Reshaping a minibinder for a Saprospirales phosphatase

The target is 3-deoxy-D-manno-octulosonate 8-phosphate phosphatase from Saprospirales: MNFLEQLRDIDTFVFDVDGVFTNNQLLVTESGDLLRSMNARDGFAVKHALRAGYKVVIITGGNSRGVSIRLRNLGISELYTGISDKKTVLSGYLQQSNTDSASVLYMGDDLLDYHAMRLCGIPACPNDAAHEIIELAQYVSPYNGGEGCVRDVIEKVMRLHNRWLDDVQAADEQRLKQGLSS

The starting design is a 93-residue minibinder: MSIKEEALEIANSPQSAKNGEEILRSAINANYEPSGGSIKTEASHEFLKEIKQLLSDLEFQELLIEHGFDEEYDEVKTLQDLKKLLKKVAKAI

In silico complex, binder last:
């Protein structure tokens, strides 16, 4: 199956957080908080994909309440935090949701993702992923973690499906009717 | 950089074929696990990324089909086969 055919089959995105939604920098406060910076363009892409009916799943070793609040506000309901065994969690989700692993694009950046990525139809990574992950990945985004690699893969899939430009105007009209803002 | 320029840059790269089998295997097979002859240098990893990014480009894949190179692409066995194919693609576009 060529890459175009594999992309056409994608209906589920699985993402790590650190090094994917964020860069590899943590701001460490004197109180021991670990602060992260996230990309607003990635946020739009996630909301757009969810609205179009794609599944977006987060599996992260981190356990930041702020990150969890942000991701849930984007509409993500499948958020798995504090995970040390990502392969087992992913397998459980796929079975429980009756999701074909061939329909999954998994973007991870480091060794904790390695075994989970191997289960998926398209293992993907940001440009600055660990070398072992770059070697494993079928798709290497030209964007670093935190710099738009999440939007890059979502947009790539949705453009191939002719869904990227769908409903943009209708979404704005419905939001205005409800008095909501993003 | 255009698809033509990216294809020629890879095809004309001075990177040694010393790890060429490992580079090709990693570039065209998802879930590649390096073993003996692993990709070891930063330059080799950068070259691998360039290849993966070209081969996953949607326009490039569509050009392969449009110009009738998709069957030859599926038959690539060596890094030199890939480089030869990329030169053909670049001339066609």
């Amino acid at each position: 199956m060529n890459f175009l055919e594999q992309l056409r089959d994608i209906d589920t995105f699985v993402f790590d957080v650190d090094g994917v939604f964020t860069n590899n920098q943590l701001l460490v406060t004197e109180s021991g908080d670990l602060l992260r910076s996230m990309n607003a363009r990635d946020g739009f892409a996630v909301k757009h994909a969810l609205r179009a009916g794609y599944k977006v799943v987060i599996i992260t070793g981190g356990n930041s309440r702020g990150v969890s609040i942000r991701l849930r506000n984007l509409g993500i309901s499948e958020l798995y935090t504090g995970i040390s065994d990502k392969k087992t969690v992913l397998s459980g989700y796929l079975q429980q949701s009756n999701t074909d692993s061939a329909s999954v694009l998994y973007m991870g950046d480091d060794l904790l993702d390695y075994h989970a990525m191997r289960l998926c139809g398209i293992p993907a990574c940001p440009n600055d992923a660990a070398h072992e992950i770059i070697e494993l990945a079928q798709y290497v985004s030209p964007y670093n973690g935190g710099e738009g690699c999440v939007r890059d893969v979502i947009e790539k899939v949705m453009r191939l499906h002719n869904r990227w430009l769908d409903d943009v105007q209708a979404a704005d009209e419905q939001r205005l009717k409800q008095g909501l803002s993003s | 950089m255009s698809i033509k320029e990216e294809a020629l840059e890879i095809a004309n790269s001075p990177q040694s074929a010393k790890n060429g089998e490992e580079i090709l295997r990693s570039a065209i097979n998802a879930n590649y696990e390096p073993s003996g002859g692993s990709i070891k240098t930063e330059a080799s990893h950068e070259f691998l990324k360039e290849i993966k990014q070209l081969l996953s480009d949607l326009e490039f894949q569509e050009l392969l089909i449009e110009h009738g190179f998709d069957e030859e692409y599926d038959e690539v066995k060596t890094l030199q086969d890939l480089k030869k194919l990329l030169k053909k693609v670049a001339k066609a576009i």

The site on the target runs from a helix bearing His131, Ile134 and Glu135 into a loop bearing Tyr139 and Val140, with Phe3, Arg118 and Asn127 also taking part. The binder lays its third helix across this surface, assisted by the preceding loop and its second and fourth helices.

All structures and effects here come from computation, not from laboratory measurement. Each round is compared with the reference, meaning the best design so far.

1. What happens with K52N, in the binder's third helix? Computed binding goes down sharply. Lys52 rests on the target's Val140 and hydrogen-bonds to the backbone of Ile134, Glu135 and Ala137, whereas the variant cannot be placed reliably. Asparagine is probably too short to make those bonds, and it lacks the positive charge that suits carbonyls at a helix end.

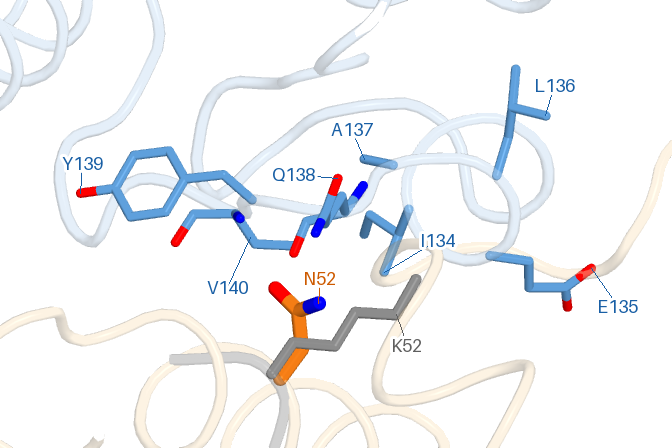
K52N is overlaid on the reference pose near target residues Ile134 to Val140, with the old side chain gray, the new one orange and the target blue. The close-ups each come from a single predicted structure, whose polar contacts are dashed; the text goes by what most predictions agree on, which may be fewer bonds.

2. How does H45N fare, on the same helix? It brings a steep fall in computed binding. The binder's His45 lies against the target's His131 and Glu135 and hydrogen-bonds to the latter. No dependable pose emerges with asparagine, which suggests that a small polar group cannot stand in for the ring.

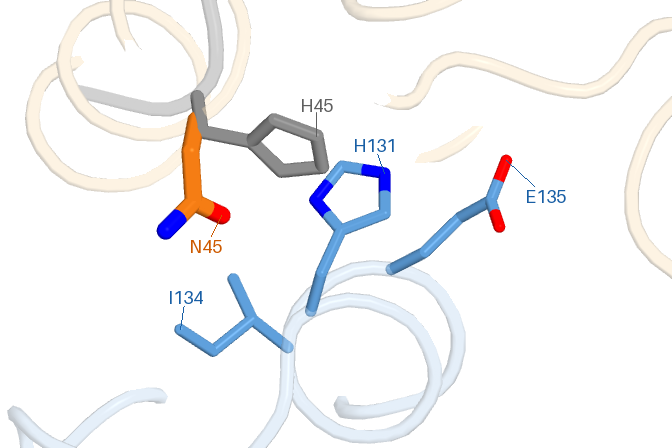
H45N is shown with the target's His131, Ile134 and Glu135.

3. What about E33P, P34G and K52F together? Computed binding drops a long way, and the binder's placement becomes uncertain. In its loop, Glu33 normally forms a salt bridge with the target's Arg118, and Pro34 touches Glu135. Proline cannot form that bridge, nor can phenylalanine donate Lys52's hydrogen bonds, but the blame cannot be apportioned.

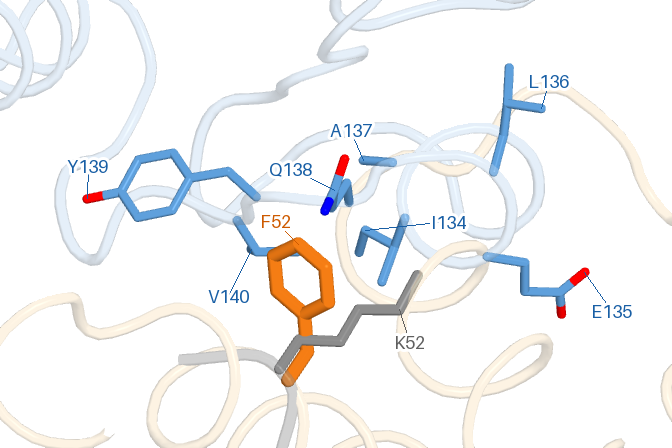
K52F is superimposed on the reference pose beside target residues Ile134 to Val140.

4. What does N31G do in the binder's loop? Computed binding holds about level, and the reference stays. Asn31 leans on the target's Arg118 and Leu136. Glycine gives up that packing, but its backbone hydrogen-bonds to both, so the side chain seems to add little.

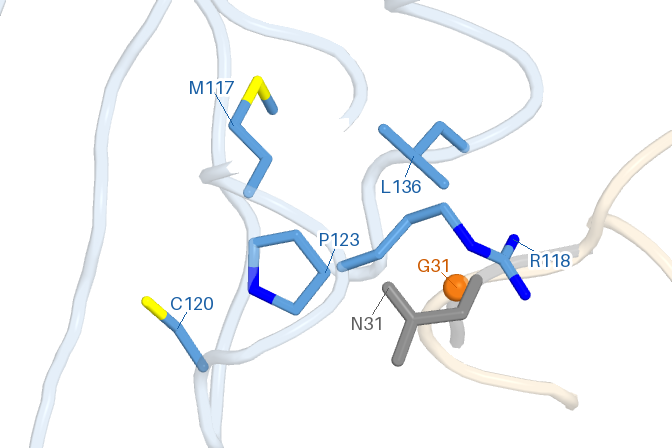
N31G appears among target residues including Arg118, Pro123 and Leu136.

5. Where does L55E, in the third helix, lead? Computed binding goes far down. The binder's Leu55 only grazes the target's Phe3, and the variant has no trustworthy pose, so contacts do not explain the loss. Perhaps a charge here disturbs the binder's own packing.

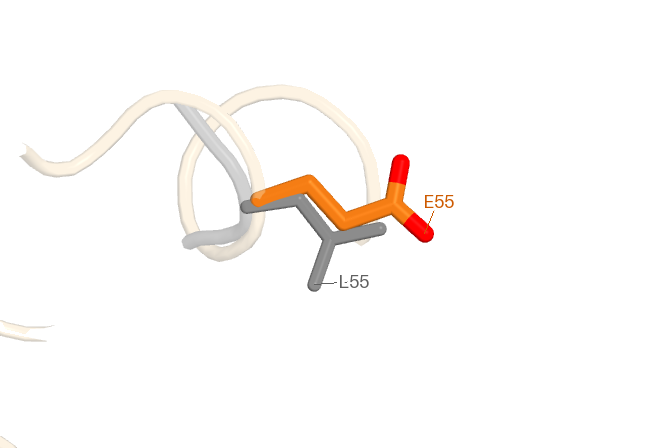
L55E is shown with no target residue near enough to draw.

6. And K52P? The loss in computed binding is large, with no reliable placement. Proline cannot offer the lysine's bonds to the target backbone, and it may also distort the binder's helix.

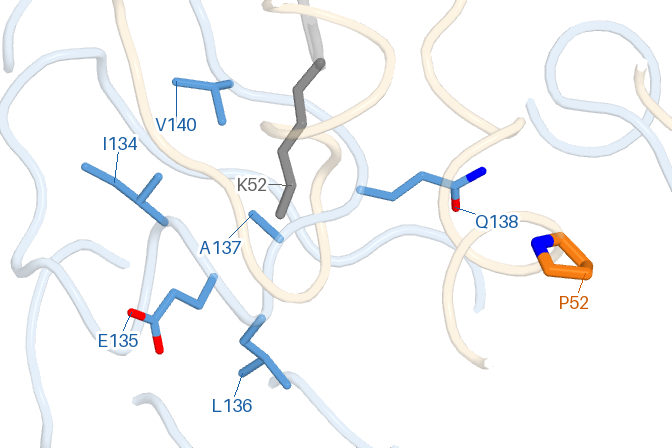
K52P is laid onto the reference pose near the target's Ile134, Glu135, Ala137 and Val140.

7. What comes of K49L, one helical turn earlier? Computed binding goes down. The binder's Lys49 hydrogen-bonds to the backbone of the target's Asn127 and lies along Ile134 and Val140; leucine keeps only Val140. The binder's Glu42 and His45 also lose hydrogen bonds, and new contacts between its fourth helix and the target's Phe3 apparently do not compensate.

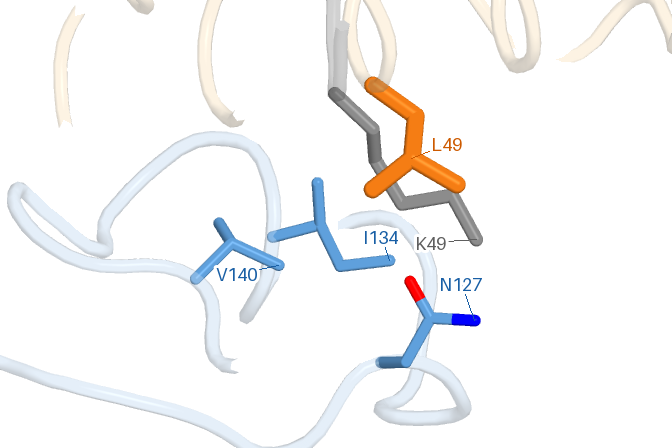
K49L is drawn with the target's Asn127, Ile134 and Val140.

8. How do Y32L, E33Q and H45S work as a set? They lower computed binding. In the binder's loop, Leu32 loses tyrosine's faint contacts, and Gln33 still meets the target's Arg118 but without a salt bridge. Ser45 hydrogen-bonds to the target's His131 while letting go of Glu135. Any of these changes could contribute.

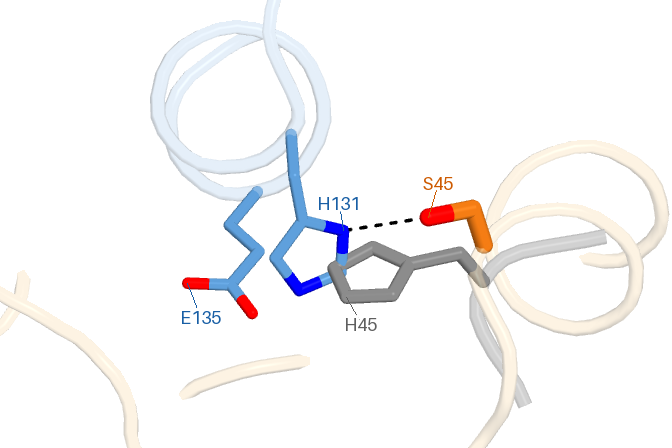
H45S is seen beside the target's His131 and Glu135.

9. What follows from the charge reversal K49E? Computed binding falls steeply, leaving no credible pose. Glutamate cannot donate the lysine's hydrogen bond to the target's Asn127. Since it fares worse than leucine did, negative charge itself seems unwelcome here.

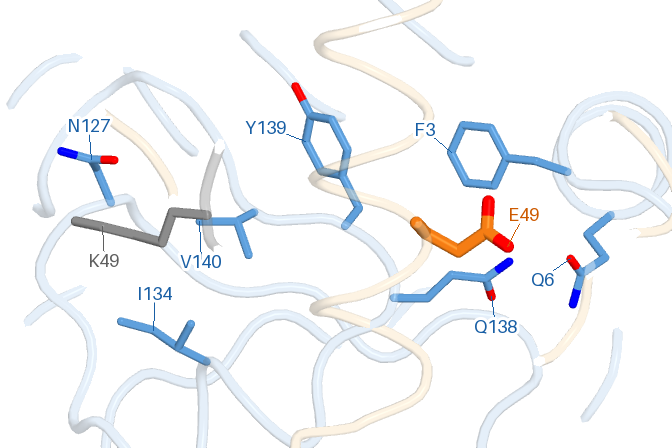
K49E is overlaid on the reference pose with target residues including Asn127, Ile134 and Val140.

10. What if Y32W, K52V and Q53R arrive together? Computed binding goes down heavily, and the complex cannot be modelled with confidence. Besides enlarging a lightly engaged loop residue, this removes the binder's Lys52 and Gln53, the latter a hydrogen-bond partner of the target's Asn127 and the backbone of Val140 and Ser141. Earlier rounds suggest that losing Lys52 could be enough.

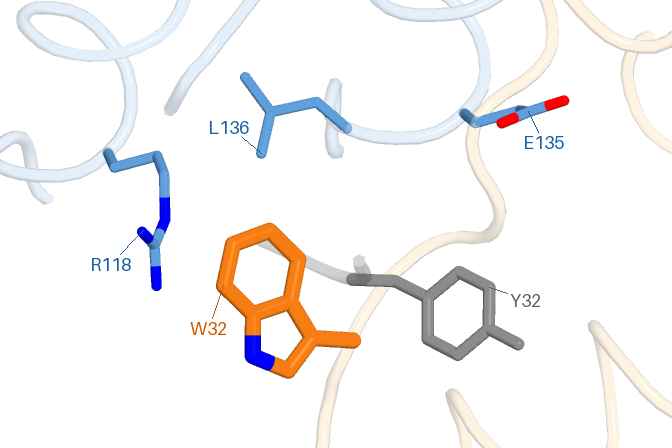
Y32W is placed on the reference pose by the target's Arg118, Glu135 and Leu136.

11. Which way do E33A, Q53T and I65V move things? Computed binding declines. The binder's Ala33 forfeits the salt bridge to the target's Arg118, Thr53 trades glutamine's hydrogen bonds for a brush with Val140, and Val65, in the fourth helix, loses a marginal contact with the target's Leu4. Lost polar bonds are a plausible cause, though no replacement is isolated.

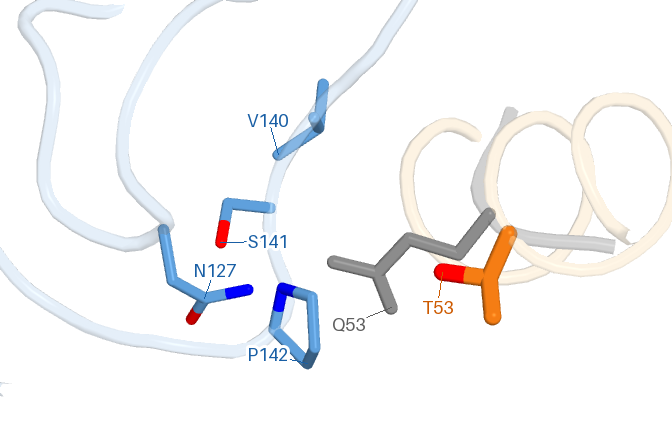
Q53T is pictured with the target's Asn127, Val140, Ser141 and Pro142.

12. What does P34V do in the binder's loop? Computed binding goes up, and this becomes the reference. Proline and valine both rest against the target's Glu135, so the contacts leave the gain unexplained. Valine may let the loop settle more comfortably.

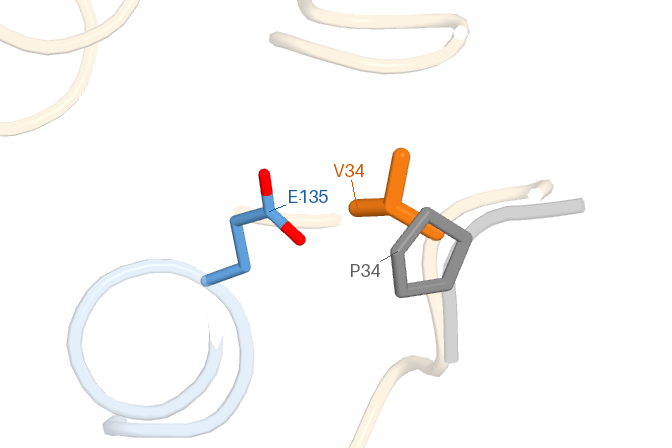
P34V is shown next to the target's Glu135.

13. With Val34 in place, what is the effect of A30K, K49R and S56T? Computed binding rises, and all three pass into the reference. The binder's Lys30 makes only glancing contacts where alanine sat against the target's Pro123 and Gln138. Arg49 lies along the target's Asn127, Ile134 and Val140 without lysine's hydrogen bond, while Thr56 keeps the target's Phe3 and Tyr139 but drops a backbone bond to Lys156. In the binder's loop, Asn31 loses contacts as Tyr32 engages the target's Glu135 and Val34 reaches its Tyr114. This round alone cannot assign the credit.

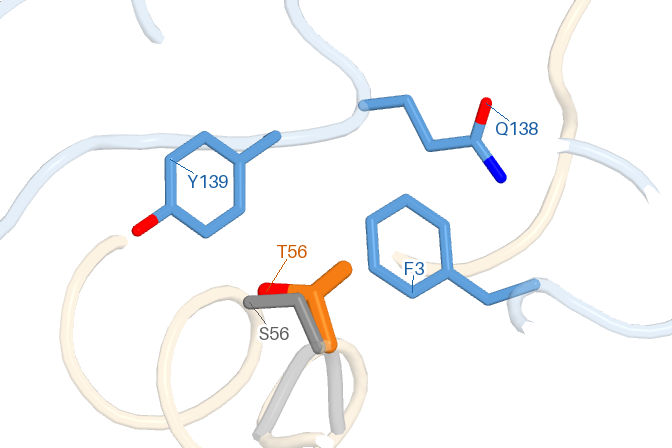
S56T appears with the target's Phe3, Gln138 and Tyr139.

14. How about A7I, S26V and H45Y? Computed binding is essentially unchanged, so none is kept. Binder position 7 stays clear of the target, and Val26, in the second helix, exchanges a hydrogen bond to the backbone of the target's Glu135 for packing. Tyr45 reproduces histidine's contacts with His131 and Glu135, consistent with a preference for a ring that can hydrogen-bond.

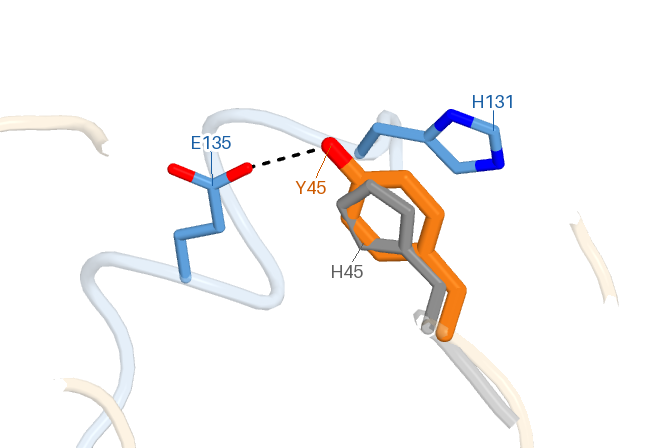
H45Y is drawn beside the target's His131 and Glu135.

15. What results from S26T, K30Q and E62D? Computed binding goes down by a wide margin. The binder's Thr26 loses serine's bond to the target's Glu135, Gln30 remains peripheral, and Asp62 gives up a faint touch on the target's Leu4. The binder's Tyr32 and Gln61 also slip off the target's Glu135 and Phe3, respectively. Several small losses may be adding up.

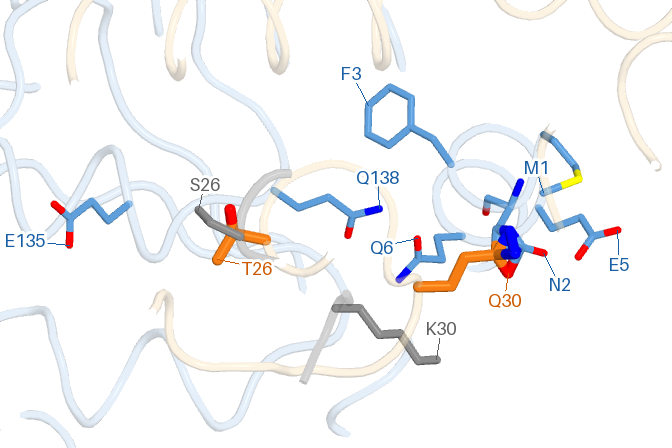
K30Q and S26T are shown with the old binder laid onto the new pose, near target residues including Met1, Gln6, Glu135 and Gln138.

16. What happens when T56S restores the original serine? Computed binding drops sharply. Either residue sits against the target's Phe3 and Tyr139, although with serine the binder's Arg49 loses touch with the target's Ile134. This single replacement shows that threonine matters in this background, perhaps because its methyl group fits the aromatic pair more snugly.

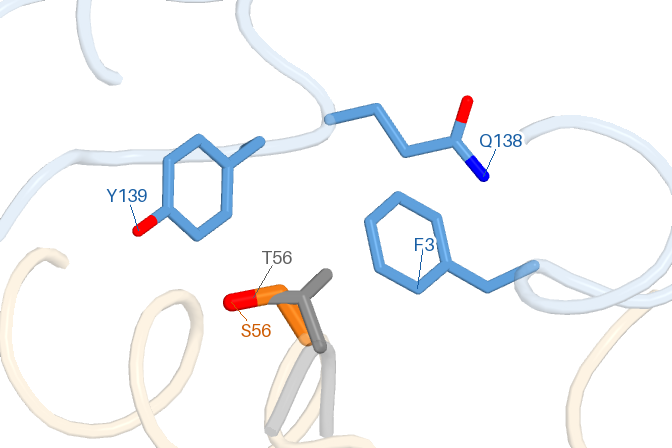
T56S is seen with the target's Phe3, Gln138 and Tyr139.

The best design overall is the reference from round 13, carrying A30K, P34V, K49R and S56T. Its computed binding is far above that of the start, and its interface is predicted with confidence.

Its sequence is: MSIKEEALEIANSPQSAKNGEEILRSAINKNYEVSGGSIKTEASHEFLREIKQLLTDLEFQELLIEHGFDEEYDEVKTLQDLKKLLKKVAKAI

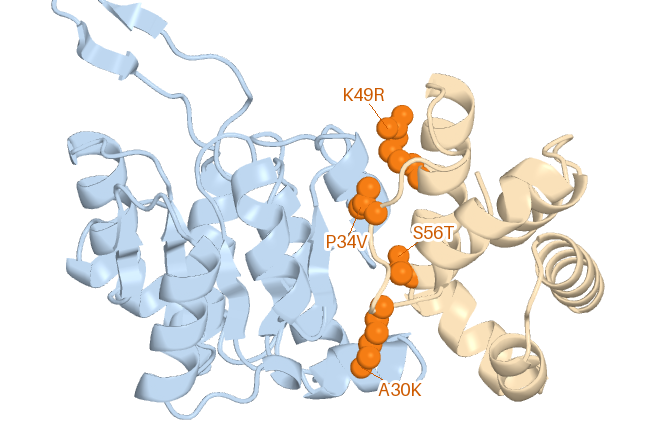
The whole final complex has the target in pale blue and the binder in pale orange, with side chains that differ from the start as orange spheres.

So what does this target want from a binder? Along the third helix, the predictions favor lysine at 52 for the target backbone around Glu135, and glutamine at 53 for Asn127 and the Val140 loop. They favor a hydrogen-bonding ring at 45, a long positive side chain at 49, and threonine at 56 against the target's Phe3 and Tyr139. In the binder's loop they prefer valine at 34 and, judging only from grouped replacements, glutamate at 33 opposite the target's Arg118; the case for Gln53 has the same limit. They argue against acidic residues at 49 or 55, small polar residues at 45 or serine at 56, and giving up Lys52.